# Reading a nanobody interface, one mutant at a time

Our target is a DUF2203 family protein from a Planctomycetota bacterium, and our binder is a nanobody. Every structure, gain, loss and tie here is computed rather than measured.

Target: MDDLNTTSEVLDVATARQRLTEVRPVVETIMHLAREARATDAQRAEAVRLGDRALENQLNSGLADKRTELQERIRELNRLGAILKDPMNGLIDFYTWAGGDMAFLCWRHGEDTIEYWHGLEDGYPGRRPVAELGEPS

Starting nanobody: QVQLAETGGGLVQPGGARTLSCAASESDDIVLIRGWYRQAPGKPRELVAEILANGRTVYGDSLKGRFTISRDNAANTVNLQMNNLAPEDTALYYCNAYVLVLVETQHYWGQGTQVTVSS

Structure prediction before any mutation:
Amino acid sequence: MDDLNTTSEVLDVATARQRLTEVRPVVETIMHLAREARATDAQRAEAVRLGDRALENQLNSGLADKRTELQERIRELNRLGAILKDPMNGLIDFYTWAGGDMAFLCWRHGEDTIEYWHGLEDGYPGRRPVAELGEPS
Amino acid sequence: QVQLAETGGGLVQPGGARTLSCAASESDDIVLIRGWYRQAPGKPRELVAEILANGRTVYGDSLKGRFTISRDNAANTVNLQMNNLAPEDTALYYCNAYVLVLVETQHYWGQGTQVTVSS
């Protein structure tokens, strides 16, 4: 079977919006882990400054644990079709079509639903309303 | 800090095949090699293929099923098998990775590997 590695998933707005129900709690967990990792890293940096090697080692171990959990949550997002773009702010993309070109549907935690898209290279600052795609709002 | 290395480019005859390989340098950061892009002279860069951690793939719409992306977990590489190459496939091929440095995300690009299909 020559096509074992040739699956693709490109979502329309409606499907991405349905998927968001499952994606949102995973994003929230990622955001929590990211904030905890940042706080732990700040404590580790202070331990280094003070020469407290035992505390530094403990905090490094805690950071490694958080990275492992983050990787597992990112795998979970990927299984749902979401691509994590910013763990601190909860920014994700889904692949979509925009007028025959491949693009991203973009969602940031705090937004009620998926309302924006952008080109593959445009990123969050280049977001435009999905109404431009002729999609139902 | 993280660097991506593309290999497998070169000169090939029309109808020929090539396998490109992308590897990331050793790092403590979480690195996900996401896939391949290409850029021909005078044209915008375009997506060739992405592969997610779960094995699902996304292909650019002009590739006519000739290209296959895969992840080799033993070699820790992401590979692009290109078949039935035509002069239109001549381009600089780059890989891209998502890198999580602590909790900050960054996109990393390789320097690219040239594929040239003789006319």
């Amino acid at each position: 079977m020559d096509d074992l590695n040739t699956t693709s998933e490109v979502l329309d707005v409606a499907t991405a919006r349905q998927r968001l129900t499952e994606v949102r709690p995973v994003v929230e967990t990622i955001m929590h882990l990211a904030r905890e990792a940042r706080a732990t890293d700040a404590q580790r940096a202070e331990a280094v400054r003070l020469g407290d090697r035992a505390l530094e080692n403990q905090l490094n171990s805690g950071l490694a644990d958080k990275r492992t959990e983050l990787q597992e949550r990112i795998r979970e997002l990927n299984r749902l079709g979401a691509i994590l773009k910013d763990p601190m702010n909860g920014l994700i993309d889904f692949y979509t079509w925009a007028g025959g070109d491949m693009a991203f549907l973009c969602w940031r935690h705090g937004e009620d639903t998926i309302e924006y898209w952008h080109g593959l290279e445009d990123g969050y600052p280049g977001r435009r309303p999905v109404a431009e795609l002729g999609e139902p709002s | 800090q993280v660097q991506l290395a593309e290999t497998g480019g070169g000169l090939v005859q029309p109808g020929g095949a090539r396998t490109l390989s992308c590897a990331a340098s050793e790092s403590d950061d979480i690195v996900l090699i996401r896939g391949w892009y290409r850029q021909a002279p005078g044209k915008p860069r375009e997506l060739v293929a992405e592969i997610l951690a779960n094995g699902r793939t996304v292909y650019g719409d002009s590739l006519k099923g000739r290209f296959t992306i895969s992840r080799d977990n033993a070699a820790n590489t992401v590979n692009l098998q290109m078949n039935n190459l035509a002069p239109e496939d001549t381009a600089l091929y780059y890989c891209n990775a998502y890198v999580l440095v602590l909790v900050e995300t960054q996109h990393y690009w390789g320097q690219g590997t040239q594929v040239t299909v003789s006319s």

Numbering is sequential along each chain rather than following an antibody scheme, and all mutations are in the nanobody.

How does the starting design sit? Ile30 in CDR1 lies on the target helix carrying Arg67 and Gln71. CDR2 covers target Tyr95 and Met102 and reaches Glu9, while CDR3 spans target Ala34 to Asp41 and Lys85 to Met88. From the framework, Leu47 meets target Met102 and Leu120, and Arg45 forms a salt bridge with target Glu121.

## 1. p.Ala53Asn and p.Val58Gln

Ala53 grazes target Asn78, and Val58 rests on target Val10, Tyr95 and Met102. Could you say whether two amides here favour binding?

No, the prediction is unfavourable, and we keep the starting design. No reliable pose emerges, but polar glutamine plausibly suits valine's hydrophobic patch poorly.

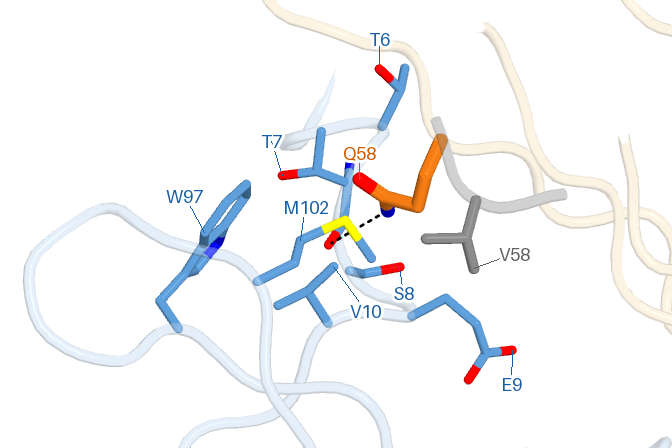
p.Val58Gln near target Val10 and Met102, with the old side chain gray, the new one orange and target residues blue. Dashes in these pictures mark polar contacts in a single prediction; the discussion ignores those that don't recur across predictions.

## 2. p.Leu52Asp and p.Tyr59Phe

Leu52 brushes target Asn78, and Tyr59 brushes target Met102. Is this mutant worth pursuing?

No, it is predicted to bind worse, and its placement is uncertain. Such light contacts explain little, though trading leucine for a charge is chemically more drastic than removing a hydroxyl.

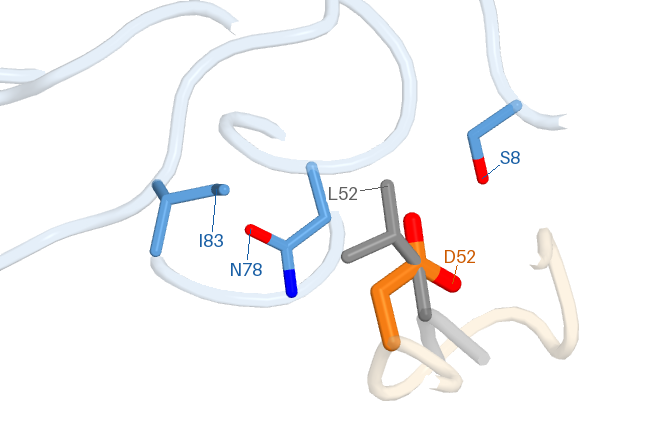
p.Leu52Asp near target Asn78 and Ile83.

## 3. p.Arg56Gly and p.His107Thr

Arg56 forms a salt bridge with target Glu9 but also sits near the positive target Arg19. His107 just reaches target Lys85. Do these mutations improve affinity?

Yes, predicted affinity improves, and this becomes the running best. Gly56 only skims target Ser8 and Glu9, and Thr107 has no lasting partner. Relief of repulsion from Arg19 may outweigh the lost bridge, but we cannot separate the two mutations.

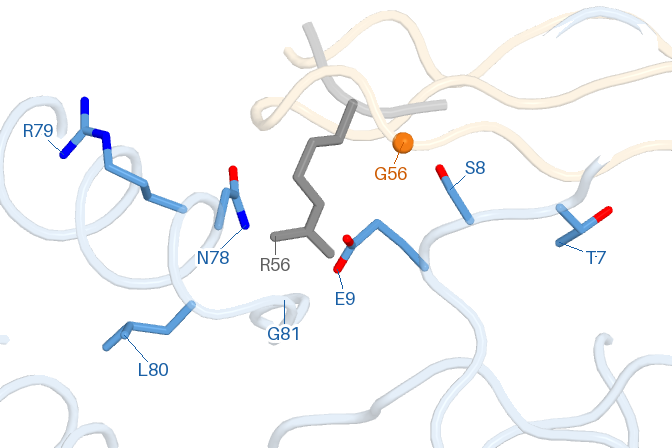
p.Arg56Gly near target Ser8 and Glu9.

## 4. p.Leu100Met and p.Val103Met

In CDR3, Leu100 lies against target Pro87, and Val103 against target Ala34 and Met88. What is your verdict: tighter, looser or the same?

Much looser, by prediction, with no dependable pose. Methionine is still hydrophobic, so shape or flexibility may be the trouble at one site or both.

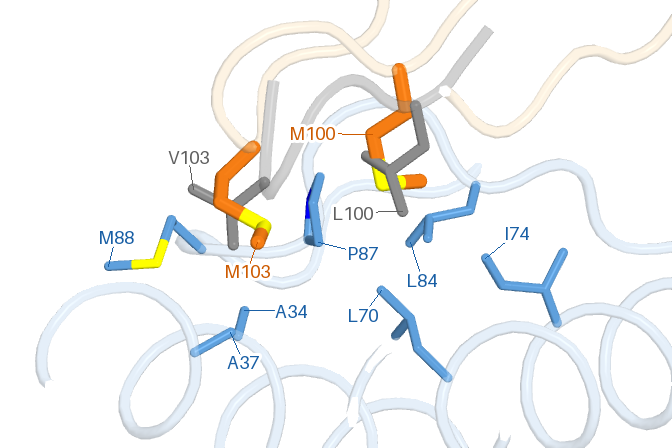
p.Leu100Met and p.Val103Met near target Ala34, Pro87 and Met88.

## 5. p.Leu32Asn and p.Leu100Gln

Leu32 lightly touches target Asn78, while Leu100 covers target Pro87. Which binds more strongly, this mutant or the running best?

The running best, by a wide predicted margin. The mutant cannot be placed with confidence. Amides are costly to strip of water, and a proline ring offers them no hydrogen bond in return.

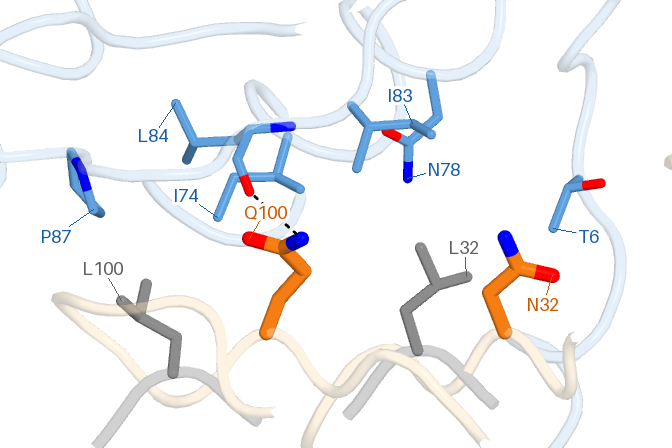
p.Leu32Asn and p.Leu100Gln near target Ile74, Asn78 and Pro87.

## 6. p.Glu50Val, p.Asn54Tyr and p.Val103Met

Glu50 hydrogen-bonds to target Tyr95 and leans on it. Asn54 hydrogen-bonds to target Glu9 and touches Arg79, and Val103 meets target Ala34 and Met88. Should this mutant bind worse than the running best?

No, it is expected to bind far better, and we carry all three mutations forward. The pose shifts: Val50 rests on target Tyr95, Tyr54 on target Arg75 and Asn78, and Met103 on target Ala34, Ala37, Leu70 and Pro87. Binder Leu32 now reaches target Ile74. Removing a charge from beside an aromatic ring may let the surfaces settle together, though this mutant alone cannot assign credit.

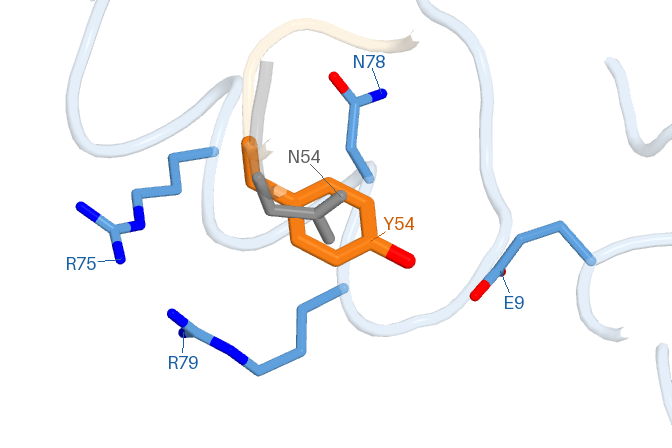
p.Asn54Tyr near target Arg75 and Asn78, with the old binder laid onto the new pose.

## 7. p.Tyr59Ala, p.Tyr98Trp and p.Leu102Ile

Tyr59 skims target Trp97 and Met102, Tyr98 lies along target Lys85, and Leu102 grazes target Asp41. Is this a favourable change?

No, it is computed to be unfavourable. Ala59 and Trp98 keep the same partners, and Ile102 sits more firmly on target Asp41. The contacts do not explain the drop.

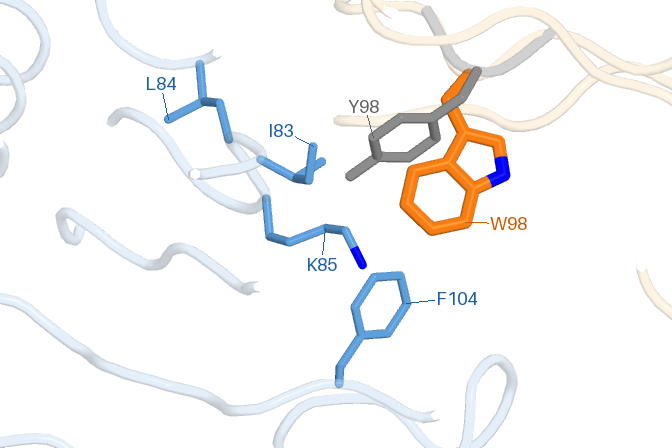
p.Tyr98Trp near target Lys85.

## 8. p.Val50Tyr and p.Val58Lys

Both valines touch target Tyr95, and Val58 also touches target Met102. Are larger residues here worth pursuing?

No, predicted binding is far worse. Tyr50 adds target Phe104 and Lys58 hydrogen-bonds to the backbone of target Ser8, but CDR3 loses packing on target Lys85 and Pro87. Bulk and charge over this hydrophobic patch probably disturb the wider fit.

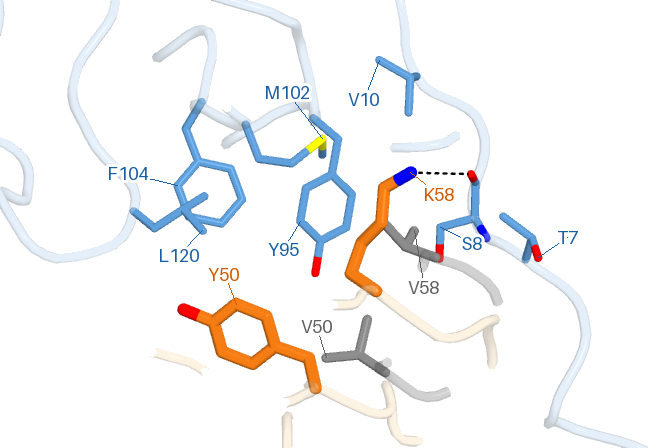
p.Val50Tyr and p.Val58Lys near target Ser8, Tyr95, Met102 and Phe104.

## 9. p.Ile30Glu, p.Tyr59Met and p.Leu102Val

Ile30 nestles against target Arg67, Leu70 and Gln71, while Tyr59 and Leu102 make only glancing contacts. Would you expect affinity to improve?

No, modelled affinity drops. Glu30 forms a salt bridge with target Arg75 but leaves Arg67 and Leu70, and the other two positions stay peripheral. An exposed ion pair may be poor payment for hydrophobic packing.

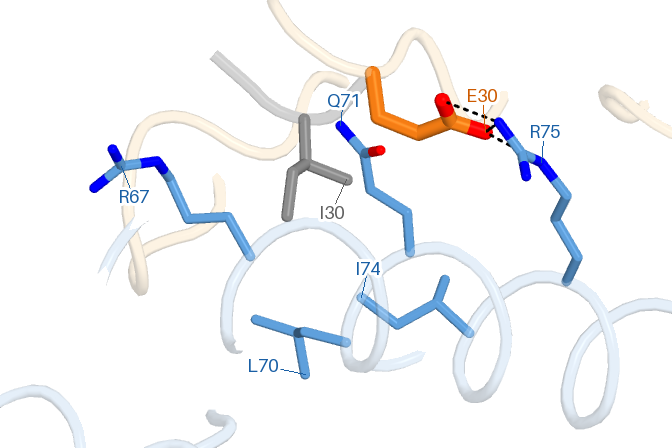
p.Ile30Glu near target Arg67, Leu70, Gln71 and Arg75.

## 10. p.Leu52Lys and p.Val58Asp

Leu52 now sits against target Asn78 and Ile83, and Val58 against target Tyr95 and Met102. Tighter, looser or the same?

Far looser, the prediction says, and no trustworthy pose remains. Both mutations put a charge against largely nonpolar surface, where losing water is likely to be expensive.

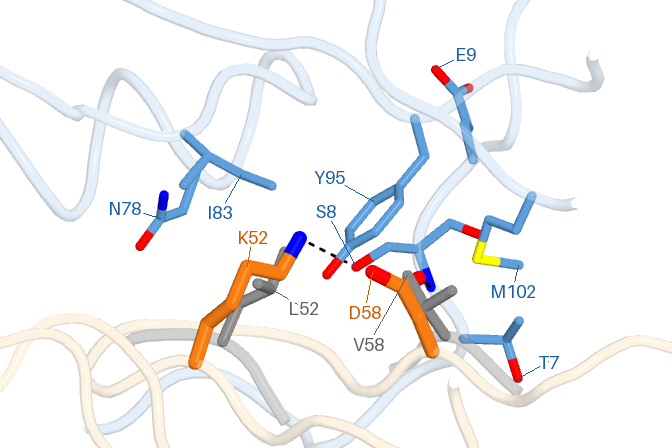
p.Leu52Lys and p.Val58Asp near target Ile83, Tyr95 and Met102.

## 11. p.Tyr54Asn and p.Met103Val

Tyr54 rests on target Arg75 and Asn78, and Met103 on target Ala34, Ala37, Leu70 and Pro87. If we restore the original residues, which design binds more strongly?

The mutant is predicted to, and it becomes the running best. Asn54 keeps tyrosine's partners and adds a backbone hydrogen bond to target Asn78. Val103 returns to target Ala34 and Met88, and binder Ile30 gains target Ile74.

Notice that this design differs from mutant 3 only by p.Glu50Val. That isolates the large predicted gain: target Tyr95 apparently prefers a small hydrophobic neighbour to a charged hydrogen-bond partner.

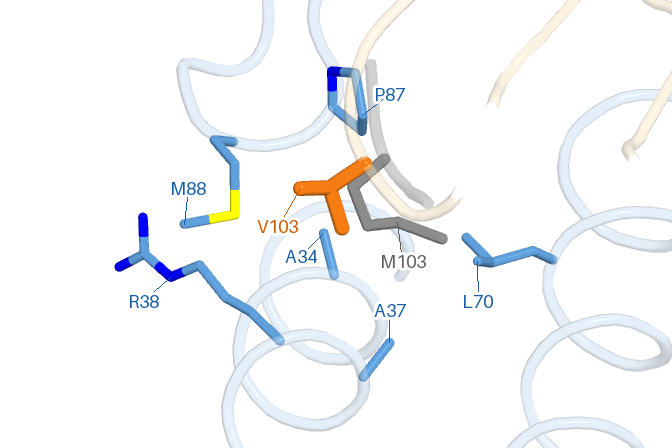
p.Met103Val near target Ala34 and Met88.

## 12. p.Asp28Glu, p.Leu52Ile and p.Val58Tyr

Asp28 hydrogen-bonds through its backbone to target Arg67. Leu52 covers target Asn78 and Ile83, and Val58 covers target Tyr95 and Met102. Should this mutant bind worse?

No, it should bind about the same, so the running best stands. Glu28 adds a salt bridge with target Arg67, Ile52 keeps leucine's partners, and Tyr58 extends to target Ser8 and Val10. Preserving hydrophobic character seems tolerated, but the extra contacts bring no net gain.

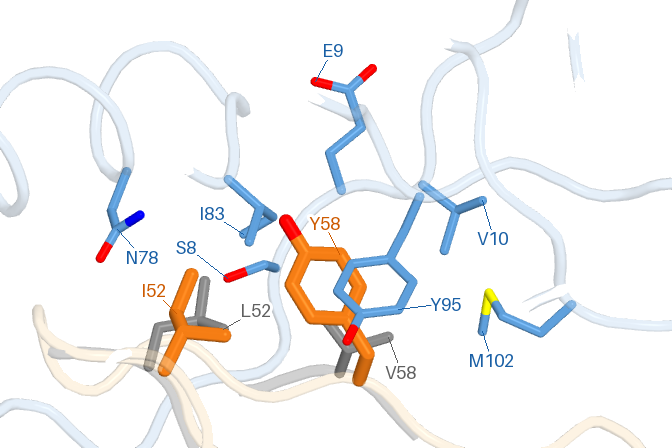
p.Leu52Ile and p.Val58Tyr near target Val10, Ile83, Tyr95 and Met102.

## 13. p.Thr57Leu, p.Tyr59Ile and p.Leu100Tyr

Thr57 brushes target Thr6 and Ser8, Tyr59 brushes target Trp97 and Met102, and Leu100 lies on target Pro87. Do these changes favour binding?

No, they are predicted to be strongly unfavourable. Leu57 stays marginal, and Ile59 loses touch. Tyr100 spreads onto target Leu70, Ile74 and Leu84, while binder Ile30 and Leu32 lose packing on that same Leu70–Ile74 helix. The ring may be crowding out CDR1.

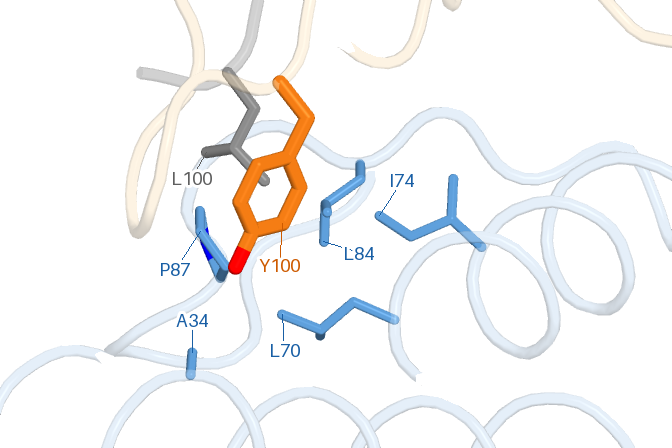
p.Leu100Tyr near target Leu70, Ile74, Leu84 and Pro87.

## 14. p.Gly56Ser and p.Tyr98Phe

Gly56 has no regular partner. Tyr98 lies along target Lys85 and hydrogen-bonds to its backbone. Is this mutant worth pursuing?

Not for binding, which is predicted to be about unchanged, so we leave it. Ser56 grazes target Glu9, and Phe98 keeps the packing without the hydrogen bond. The ring probably matters more than its hydroxyl.

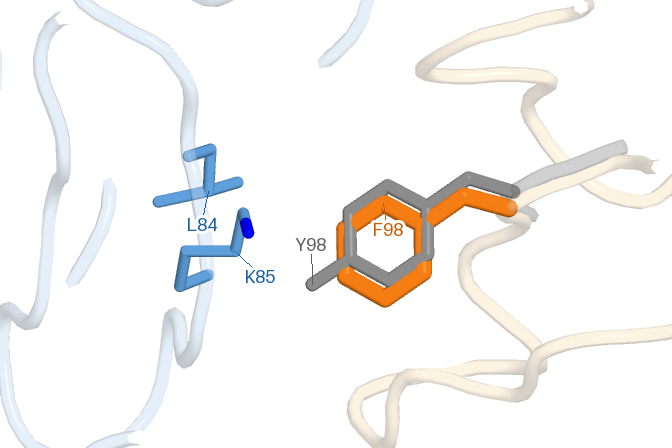
p.Tyr98Phe near target Leu84 and Lys85.

## 15. p.Leu32Arg and p.Tyr98Asp

Leu32 presses on target Ile74, and Tyr98 on target Lys85. Will charges at these positions improve affinity?

No, computed affinity falls sharply. The pose shifts, leaving Arg32 just touching target Asn78 and Asp98 just touching target Ile83. The aspartate forms no salt bridge with target Lys85, which may serve mainly as a packing surface.

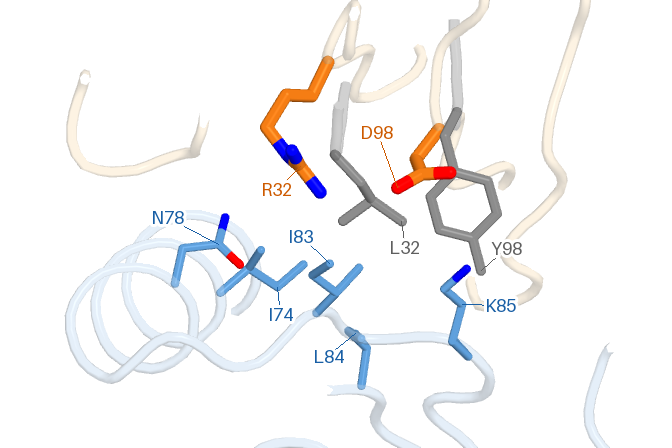
p.Leu32Arg and p.Tyr98Asp near target Ile74, Ile83 and Lys85.

## 16. p.Ile30Met, p.Leu32Gly and p.Leu52His

Ile30 spans target Arg67, Leu70, Gln71 and Ile74. Leu32 shares target Ile74, and Leu52 covers target Asn78 and Ile83. What is the verdict?

Much looser, in the model. Met30 retains only target Arg67 and Gln71, Gly32 has no stable contact, and His52 keeps only target Ile83. Uncovering the helix's hydrophobic face is a likely cost.

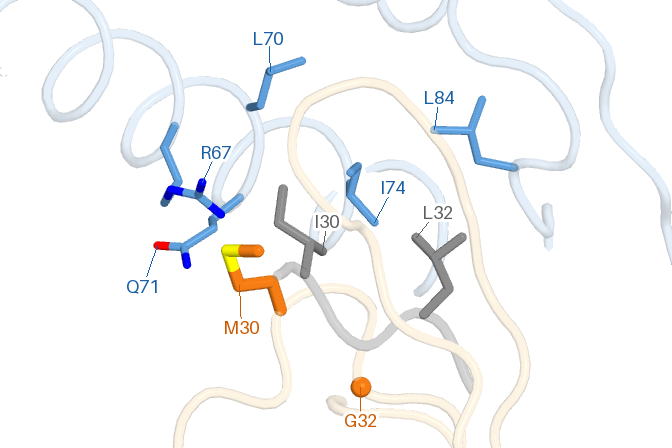
p.Ile30Met and p.Leu32Gly near target Arg67, Leu70, Gln71 and Ile74.

## 17. p.Asp28Gln and p.Leu100Phe

The backbone of Asp28 bonds to target Arg67, and Leu100 rests on target Pro87. How does this mutant rank against the running best?

The running best is predicted to bind far more strongly. The backbone bond from Gln28 moves to target Gln71. Phe100 adds target Leu70, Ile74 and Leu84, but binder Val103 loses target Met88. With methionine, glutamine and tyrosine also appearing in losing mutants, position 100 seems to want leucine's particular shape.

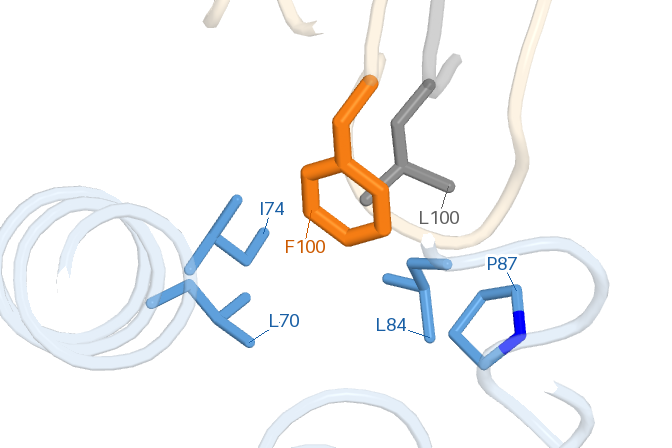
p.Leu100Phe near target Leu70, Ile74, Leu84 and Pro87.

## 18. p.Ile30Leu and p.Val58Asp

Ile30 lies along the target helix from Arg67 to Ile74, and Val58 sits on target Tyr95 and Met102. Should this mutant bind worse than the running best?

Yes, far worse by prediction. Leu30 loses target Ile74, and Asp58 loses target Tyr95. The charge is the likelier cause, given the other polar residues tried at 58, although neither mutation is tested alone.

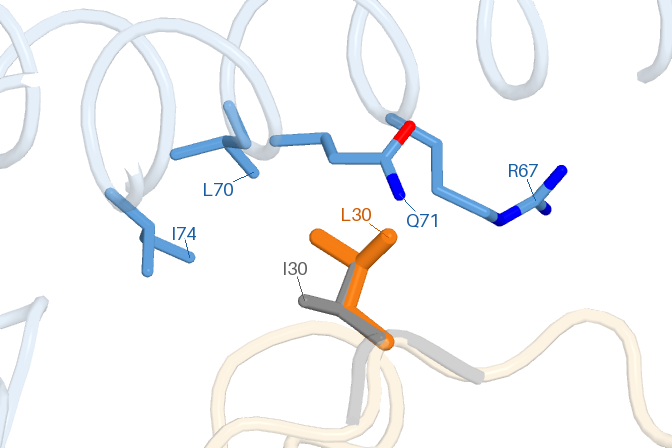
p.Ile30Leu near target Arg67, Leu70, Gln71 and Ile74.

## What does this target want?

The best design overall is mutant 11, carrying p.Glu50Val, p.Arg56Gly and p.His107Thr. It has a confidently modelled interface and is predicted to bind far better than the start.

Its sequence: QVQLAETGGGLVQPGGARTLSCAASESDDIVLIRGWYRQAPGKPRELVAVILANGGTVYGDSLKGRFTISRDNAANTVNLQMNNLAPEDTALYYCNAYVLVLVETQTYWGQGTQVTVSS

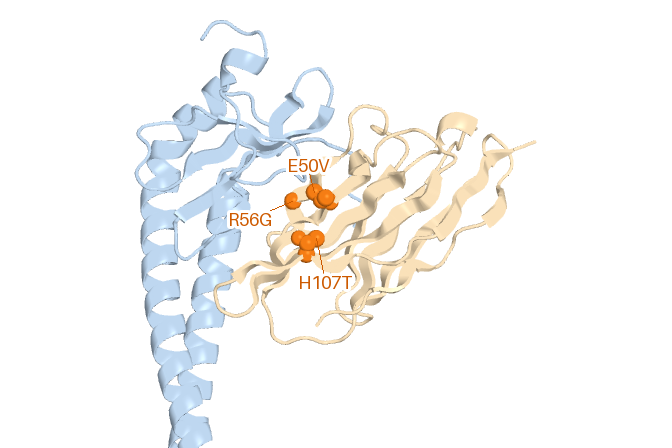
The whole final complex, with the target pale blue, the binder pale orange and side chains that differ from the start as orange spheres.

The predictions favour compact hydrophobic side chains over target Tyr95 and Met102. Valine at binder position 50 has the clearest support, and position 58 takes valine or tyrosine. The remaining preferences are inferred from combined mutations. They favour Ile30 and Leu32 on the target's Leu70–Ile74 helix, leucine or isoleucine at 52 against target Ile83, and tyrosine or phenylalanine at 98 along target Lys85. Leu100 suits target Pro87, Val103 suits target Ala34 and Met88, and Asn54 sits well by target Asn78, with glycine or serine at 56.

They disfavour charged or polar replacements at 30, 32, 52 and 58, glutamate at 50, aspartate at 98 and aromatic bulk at 100. Above all, they favour a close hydrophobic fit over new salt bridges or extra contacts that cost packing elsewhere.